The antibody fragment in this design run covered a patchwork of helices and loops on a VapC family toxin, part of a type II toxin-antitoxin system from Actinomycetota. That surface mixed hydrophobic side chains with an acidic loop and the toxin's C-terminal tail.

Target sequence: MLVIDASATTALCLAEDGFDLVSDTLVAPMLLRSEVLSALQGMQWRREIDPRLADIGVDRLLAAPVRLVRRLEVWRRARDVAQSLGWAKTYDAEYVALAQLHAVPLLTIDDRMRRRVESLIQVRTPSDLPR

Starting antibody Fv: VH: DVQLQESGPSLVKPSQTLSLTCSVTGDSFTFNSRSWIRKFPGNRLEYMGYVLSSGWPVYNPSLKSRISITRDTSKNQYYLDLNSVTTEDTATYYCANRKLEYWGQGTLVTVSA VL: DIVLTQSPATLSVTPGNSVSLSCRASQSVGKKLHWYQQKSHESPRLLIKFADQLDSGIPSRFSGSGSGTDFTLSINSVETEDFGMYFCQQSKGKILTFGGGTKLEIK

Computed backbone of the complex, before any changes:
Amino acid sequence: MLVIDASATTALCLAEDGFDLVSDTLVAPMLLRSEVLSALQGMQWRREIDPRLADIGVDRLLAAPVRLVRRLEVWRRARDVAQSLGWAKTYDAEYVALAQLHAVPLLTIDDRMRRRVESLIQVRTPSDLPR
Amino acid sequence: DVQLQESGPSLVKPSQTLSLTCSVTGDSFTFNSRSWIRKFPGNRLEYMGYVLSSGWPVYNPSLKSRISITRDTSKNQYYLDLNSVTTEDTATYYCANRKLEYWGQGTLVTVSA
Amino acid sequence: DIVLTQSPATLSVTPGNSVSLSCRASQSVGKKLHWYQQKSHESPRLLIKFADQLDSGIPSRFSGSGSGTDFTLSINSVETEDFGMYFCQQSKGKILTFGGGTKLEIK
Repeated sequence: MLVIDASATTALCLAEDGFDLVSDTLVAPMLLRSEVLSALQGMQWRREIDPRLADIGVDRLLAAPVRLVRRLEVWRRARDVAQSLGWAKTYDAEYVALAQLHAVPLLTIDDRMRRRVESLIQVRTPSDLPR
Repeated sequence: DVQLQESGPSLVKPSQTLSLTCSVTGDSFTFNSRSWIRKFPGNRLEYMGYVLSSGWPVYNPSLKSRISITRDTSKNQYYLDLNSVTTEDTATYYCANRKLEYWGQGTLVTVSA
Repeated sequence: DIVLTQSPATLSVTPGNSVSLSCRASQSVGKKLHWYQQKSHESPRLLIKFADQLDSGIPSRFSGSGSGTDFTLSINSVETEDFGMYFCQQSKGKILTFGGGTKLEIK
């Protein structure tokens, strides 16, 4: 089981191999869908992807094998995490909180996220994933 | 028209790192991955791995401890680094797209003391 | 890993005759099996995708068949330009694998 963030999820939505690249059970906060949808829209707006690929990405997001967790404990812990790290916002802290509550690693492709949170949780990158 | 061109040294000493560049032209909107493949003497082909334009790599498990595939999207270049080479890494190295529809010309790399 | 076994290793043929090349997978790949031609000093060239779909610009004398574990590349009326190596390749796994190749040579 891995917690997956928006960076990794967006990459998988746009990959030809899709979520077959990860064999673990994937979990995330409810926030994930909004973040990935916004990321896909922003990429299309900046012409990093064309509208057809963006539509495919949205379809894959909606069908993605990611279990969305809705628990009040995530929000309480997210605030504690944000305070401990000196963060003004709690959005990224929700992913950290969920990783702590399940005692599982966070999967991300964002090096900035990795560096900011690796003191609190185990972080996996794509290169760290098993066969 | 998509065109792929491999570049790098043709001779590498054992224990060194083999480093190759794949330059891609003619592809501006495709969110594509790029693959590295090698052909050994005796016509055996080995798929080495690929990288997504996001930077997400997928490696052949046989090479996982030694391989790095990276990219620079601003240059439309893709890189292969293979560490700790031996004479068994002597091969012709190709870059290609994920579906292996377009291949570079290939570059022969000899690993010799 | 999905192992692909090609047979025969070498096939000698007189131009004008027809041939069939075999590829067998160690486990089912469905229709995710592709065929490549490689001539001396050239890069591999895609011939057949998804077992039976001819790639753009490939002569109609080439055809593919099969599904699951057993696949065939057929060349109707071999021409002198067809001699070289032929490889099968599977795309069911995230790590692609190739067969050992069949050398098609002039008799």

All structures and binding effects described here were predicted by computer, and none was measured. Numbering runs sequentially along each chain rather than following an antibody scheme. Each round mutated the best design so far, called the template.

## Round 1: Two charges in CDR-H3

Heavy-chain R98L and K99L replaced residues that formed salt bridges with the toxin's Asp17 and Glu16, respectively. The predicted interface was far worse than the template's. No reliable pose emerged, plausibly because leucines could not pair with the acidic loop.

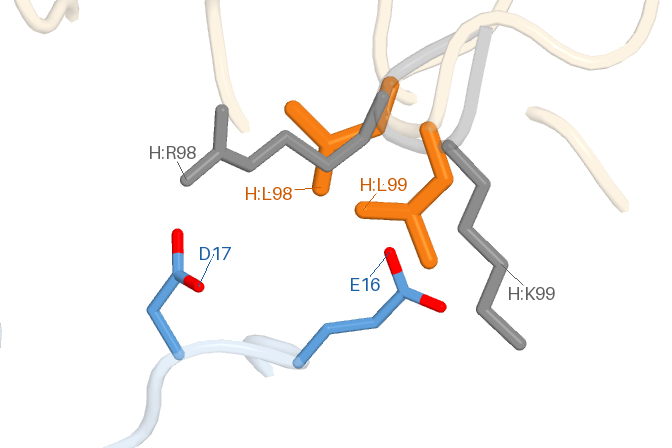
Heavy-chain R98L and K99L are overlaid on the earlier pose near Glu16 and Asp17, with old side chains gray, new ones orange and toxin residues blue. In every panel, a dashed line is a polar contact in that particular model; only those that persist from model to model count as bonds in the text.

## Round 2: Tyrosine to lysine

Heavy-chain Y59K changed a tyrosine that only grazed the toxin's Ser127. The variant was predicted to bind about as tightly as the template and was not kept. Lysine grazed the same serine, suggesting that neither side chain contributed much.

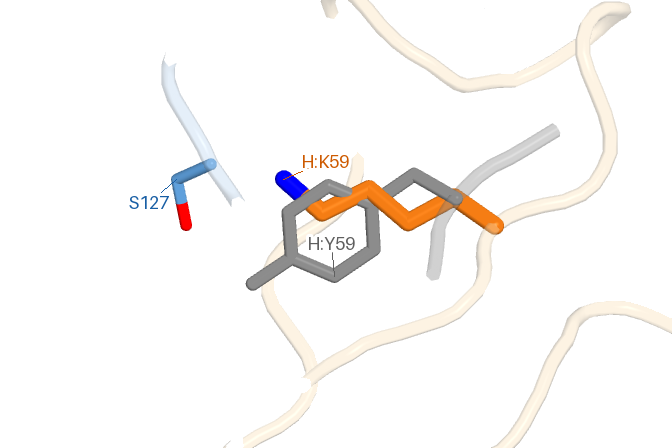
Heavy-chain Y59K is shown beside toxin Ser127.

## Round 3: Proline to phenylalanine

Heavy-chain P57F replaced a proline resting against the toxin's Pro126. It made the antibody a stronger predicted binder and entered the template.

The pose shifted, and phenylalanine lay across toxin Ile109, Thr125 and Pro126, probably burying more surface than proline could. Heavy-chain Ser54 also gained a hydrogen bond to the backbone of toxin Ala11, although some packing elsewhere was lost.

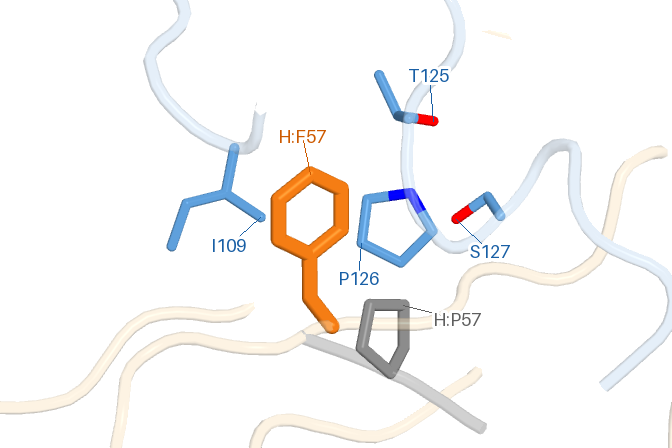
Heavy-chain P57F is shown with toxin Ile109, Thr125, Pro126 and Ser127.

## Round 4: Two lysines to arginine

Heavy-chain K99R and light-chain K32R changed lysines that had no stable toxin contact in this template. The modelled interface was worse, so the pair was dropped.

Heavy-chain Arg99 formed a salt bridge with toxin Asp17, but heavy-chain Ser54 lost its hydrogen bond and heavy-chain Phe31 left toxin Ala15 and Glu16. Those losses may have outweighed the bridge.

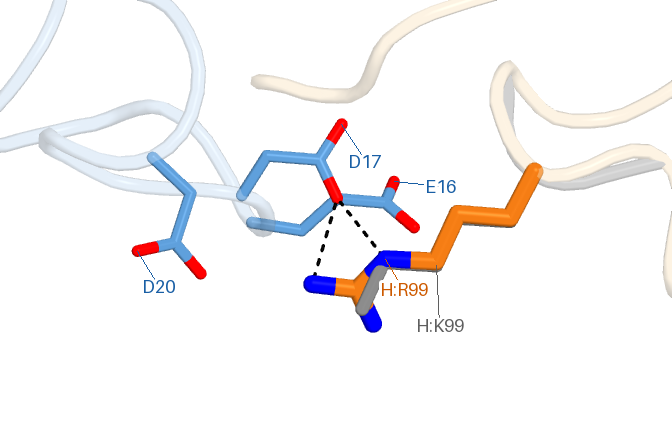
Heavy-chain K99R is shown near toxin Glu16, Asp17 and Asp20, with the old binder overlaid on the new pose.

## Round 5: Changes in CDR-H1 and CDR-H2

Heavy-chain N32K replaced an asparagine with no lasting contact, and heavy-chain G55N a glycine that brushed toxin Ile109. The variant was predicted to bind more tightly and became the template.

In a shifted pose, the lysine formed a salt bridge with toxin Glu16, while the new asparagine packed against Ile109. Heavy-chain Phe31 gained a backbone hydrogen bond to Glu16, and heavy-chain Ser33 bonded to toxin Asp17. Both charge pairing and added packing could have helped.

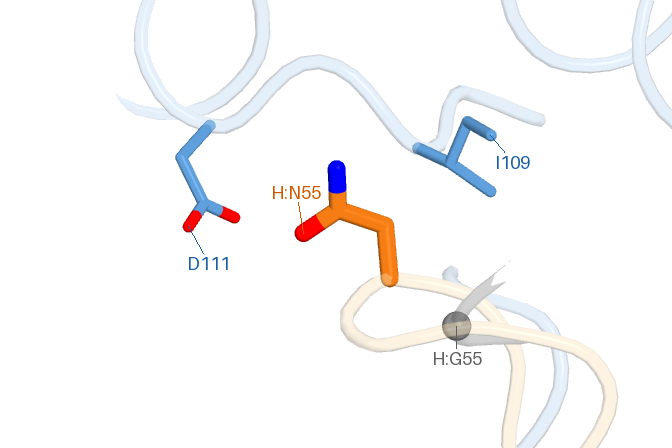
Heavy-chain G55N is shown near toxin Ile109 and Asp111, with the old binder overlaid on the new pose.

## Round 6: Arginine and asparagine

Heavy-chain F31R replaced the ring lying against toxin Leu14, Ile49 and Leu53, while heavy-chain L52N replaced a leucine touching toxin Ala15. Together they left a far weaker predicted binder, which was discarded. It had no dependable pose, probably because charged and polar groups suited these hydrophobic surfaces poorly.

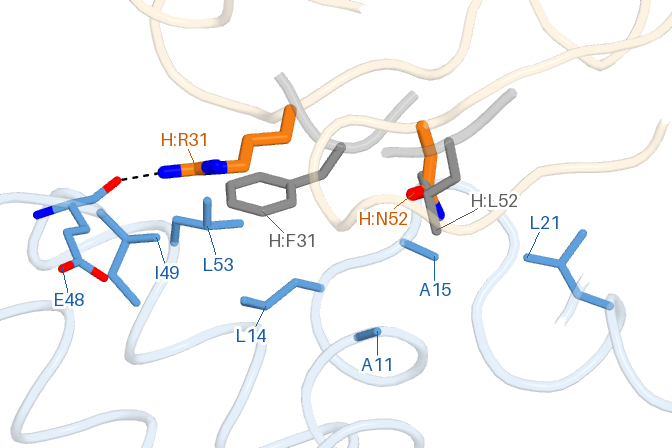
Heavy-chain F31R and L52N are shown with toxin residues including Leu14, Ala15, Ile49 and Leu53.

## Round 7: Two larger side chains

Heavy-chain S33H changed the serine hydrogen-bonded to toxin Asp17, and light-chain G93Q a glycine with no consistent contact. The computed interface was far worse, and the template stayed.

Histidine pressed against toxin Asp17 and Leu21, while glutamine scarcely reached toxin Arg131. Heavy-chain Lys32 lost its bridge to toxin Glu16, hinting that the bulkier neighbor disturbed the fit.

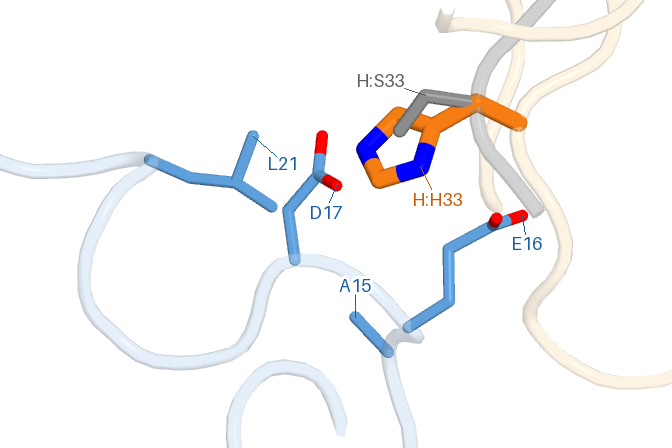
Heavy-chain S33H is shown with toxin Ala15, Glu16, Asp17 and Leu21.

## Round 8: One tyrosine in, one out

Heavy-chain F31Y added a hydroxyl to the ring touching toxin Leu14, Ile49 and Leu53, and heavy-chain Y50N removed a ring from toxin Leu21. The variant was predicted to bind far less tightly and was set aside.

It could not be placed with confidence. Burying a hydroxyl, losing aromatic packing, or both might have been responsible.

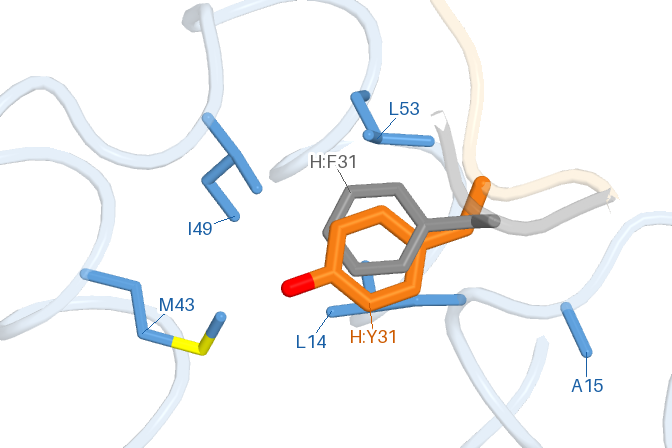
Heavy-chain F31Y is shown among toxin Leu14, Ala15, Met43, Ile49 and Leu53.

## Round 9: Tryptophan and arginine

Heavy-chain R34W replaced an arginine with no persistent contact, and heavy-chain K99R a lysine now skimming toxin Asp17 and Asp20. The pair made a stronger predicted binder and was carried forward.

The new arginine again bridged to Asp17, and light-chain Lys94 gained packing against toxin Leu129, while heavy-chain Ser33 lost its hydrogen bond. Tryptophan found no regular toxin partner. The contrast with round 4 suggested that the effect of K99R depended on its companion mutation or the template.

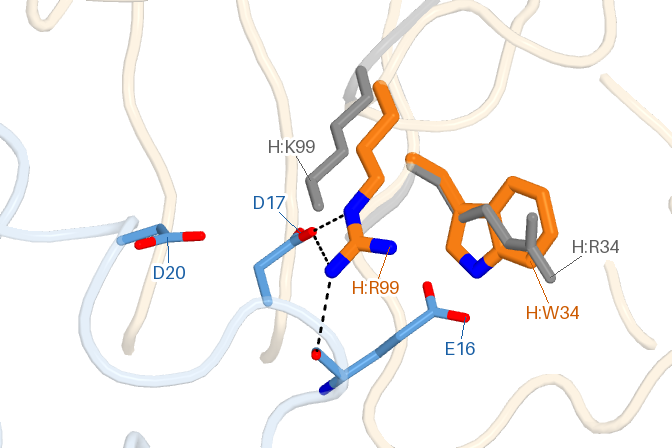
Heavy-chain K99R and R34W are shown with toxin Glu16, Asp17 and Asp20.

## Round 10: Neighboring aromatic rings

Heavy-chain W56L replaced a tryptophan nestled among toxin Ala8, Ala11, Leu12, Leu21, Val22, Ile109 and Pro126. Heavy-chain F57H changed its neighbor, by then resting on toxin Ser127. The predicted interface was far worse, and neither was kept.

No convincing pose appeared. Leucine was probably too small to fill the tryptophan's site, although the more polar histidine may also have mattered.

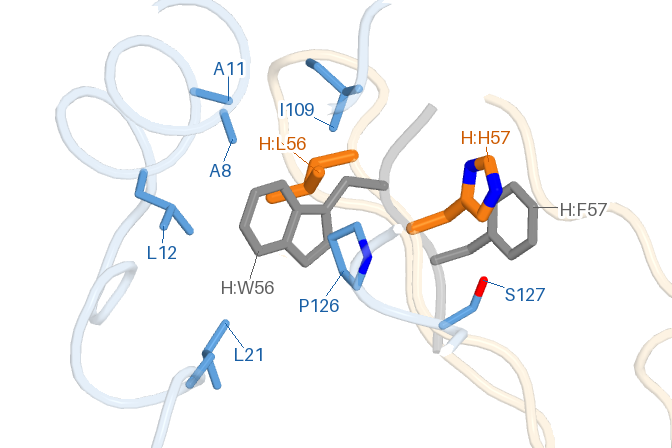
Heavy-chain W56L and F57H are shown with toxin residues including Leu12, Leu21, Ile109, Pro126 and Ser127.

## Round 11: Tyrosine and proline

Heavy-chain F31Y revisited the ring on toxin Leu14, Ile49 and Leu53. Heavy-chain R98P removed an arginine that bridged to toxin Asp17 and lay against Leu21. The variant was expected to bind far less tightly and was dropped.

The pose moved, and tyrosine kept both leucine contacts but lost Ile49 and the backbone bond to toxin Glu16. Proline's backbone bonded to toxin Arg131, apparently too little to offset those losses and the missing salt bridge.

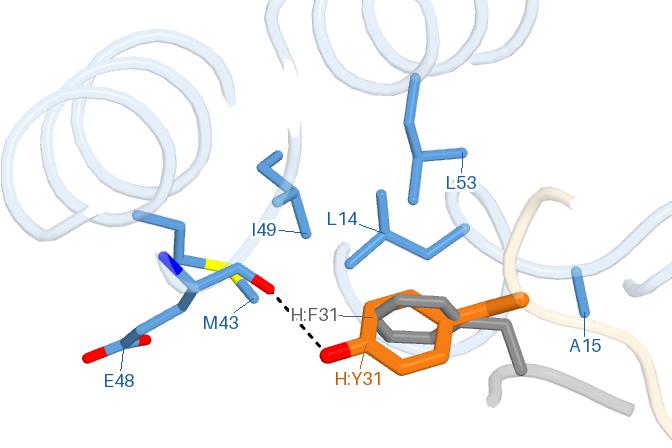
Heavy-chain F31Y is shown with toxin residues including Leu14, Glu48, Ile49 and Leu53.

## Round 12: Phenylalanine to proline

Heavy-chain F57P restored the starting residue where phenylalanine touched toxin Ser127. This left a far weaker predicted binder, so phenylalanine stayed.

Proline returned to toxin Pro126 and the pose shifted, costing heavy-chain Phe31 its hold on toxin Leu14 and Glu16. This lone mutation suggested that the aromatic ring helped position the wider interface.

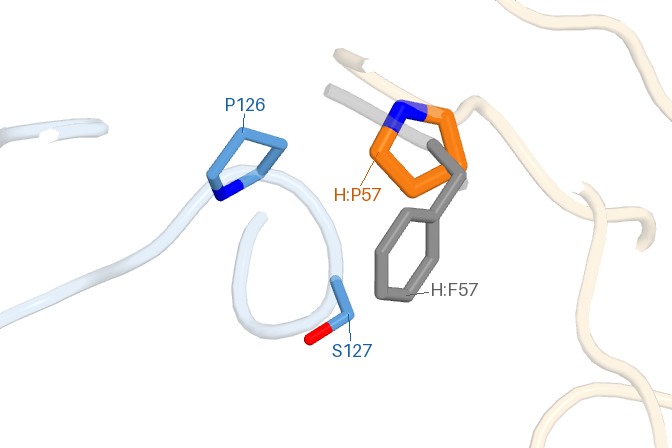
Heavy-chain F57P is shown beside toxin Pro126 and Ser127.

## Round 13: Two light-chain charges

Light-chain D52S changed an aspartate with no stable contact. Light-chain K94V removed a lysine that hydrogen-bonded to the toxin backbone at Ser127 and Leu129 and leaned on Leu129 and Arg131. The modelled interface was about equal to the template's, and neither was adopted.

Serine made no lasting contact, and valine only brushed toxin Leu21, Ser23 and Arg131. The lysine's bonds may have offered little net benefit.

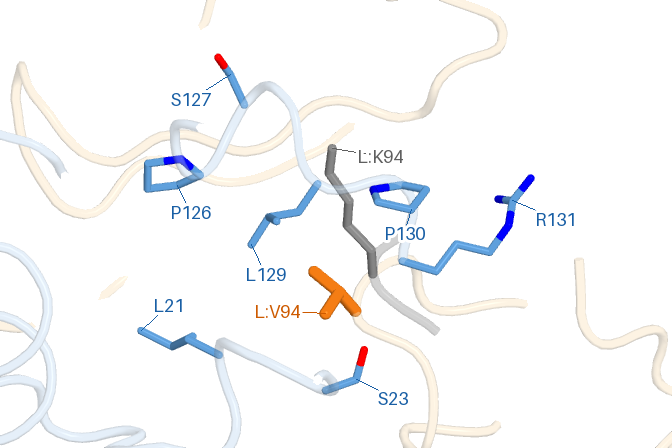
Light-chain K94V is shown with toxin residues including Leu21, Ser23, Ser127, Leu129 and Arg131.

## Round 14: Alanine and valine

Heavy-chain S33A trimmed a serine now just grazing toxin Asp17 and Leu21, while light-chain K94V again replaced the lysine on the toxin's tail. The variant was predicted to bind more tightly and became the template.

Alanine skimmed Asp17, and valine settled against toxin Val22. Heavy-chain Val58 and Pro61 and light-chain Ile95 gathered around toxin Pro130, although heavy-chain Arg98 lost its salt bridge. The added nonpolar packing probably helped, but round 13 argued against crediting valine alone.

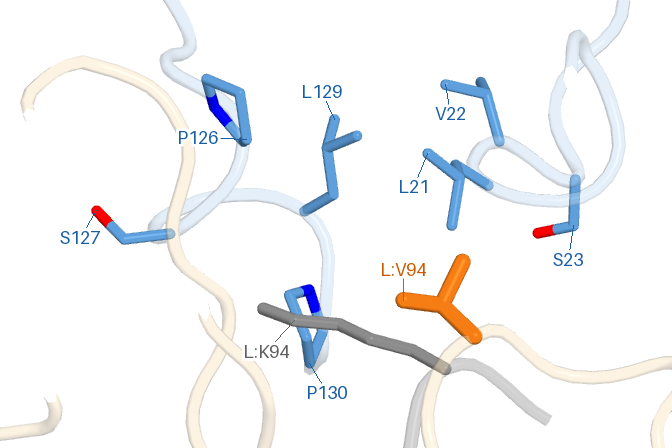
Light-chain K94V is shown with toxin residues including Val22, Ser127, Leu129 and Pro130.

## Round 15: Changes in CDR-L1 and CDR-L2

Light-chain K32R replaced a lysine lightly touching toxin Asp20, and light-chain D55H an aspartate with no regular contact. They left an about equally good predicted binder and were not kept.

Arginine formed a salt bridge with Asp20, while histidine found no steady partner. The cost of stripping water from the charges may have cancelled the bridge's benefit.

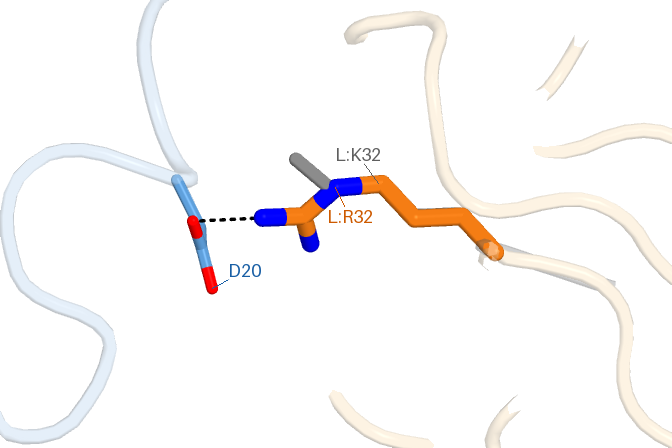
Light-chain K32R is shown beside toxin Asp20.

## What the predictions favored

The best design came from round 14 and was predicted to bind far better than the start. It carried heavy-chain N32K, S33A, R34W, G55N, P57F and K99R, plus light-chain K94V.

Final sequence: VH: DVQLQESGPSLVKPSQTLSLTCSVTGDSFTFKAWSWIRKFPGNRLEYMGYVLSSNWFVYNPSLKSRISITRDTSKNQYYLDLNSVTTEDTATYYCANRRLEYWGQGTLVTVSA VL: DIVLTQSPATLSVTPGNSVSLSCRASQSVGKKLHWYQQKSHESPRLLIKFADQLDSGIPSRFSGSGSGTDFTLSINSVETEDFGMYFCQQSKGVILTFGGGTKLEIK

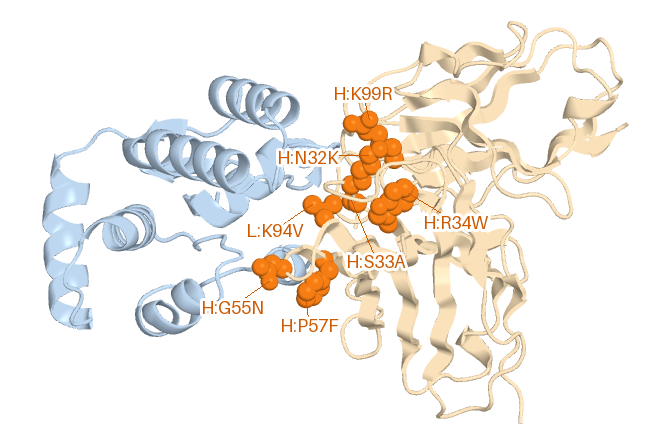
The final complex is shown with the toxin pale blue, the antibody pale orange and side chains that differ from the start as orange spheres.

The predictions favored three heavy-chain aromatics: Phe31 on toxin Leu14, Ile49 and Leu53, Trp56 in the hydrophobic site around toxin Leu12 and Ile109, and Phe57 beside toxin Ser127. Only position 57 was tested alone. The acidic loop suited positive charges, with heavy-chain Lys32 paired to toxin Glu16 and heavy-chain Arg99 to toxin Asp17, while heavy-chain Arg98 packed alongside. A small residue at heavy-chain 33 combined with valine at light-chain 94 was also preferred, accompanying closer packing around toxin Pro130.

The changes to avoid, mostly inferred from paired mutations, were all in the heavy chain: more polar side chains at 31, 50 and 52, bulk at 33, a smaller residue at 56, proline at 57, and loss of the positive side chains at 98 and 99.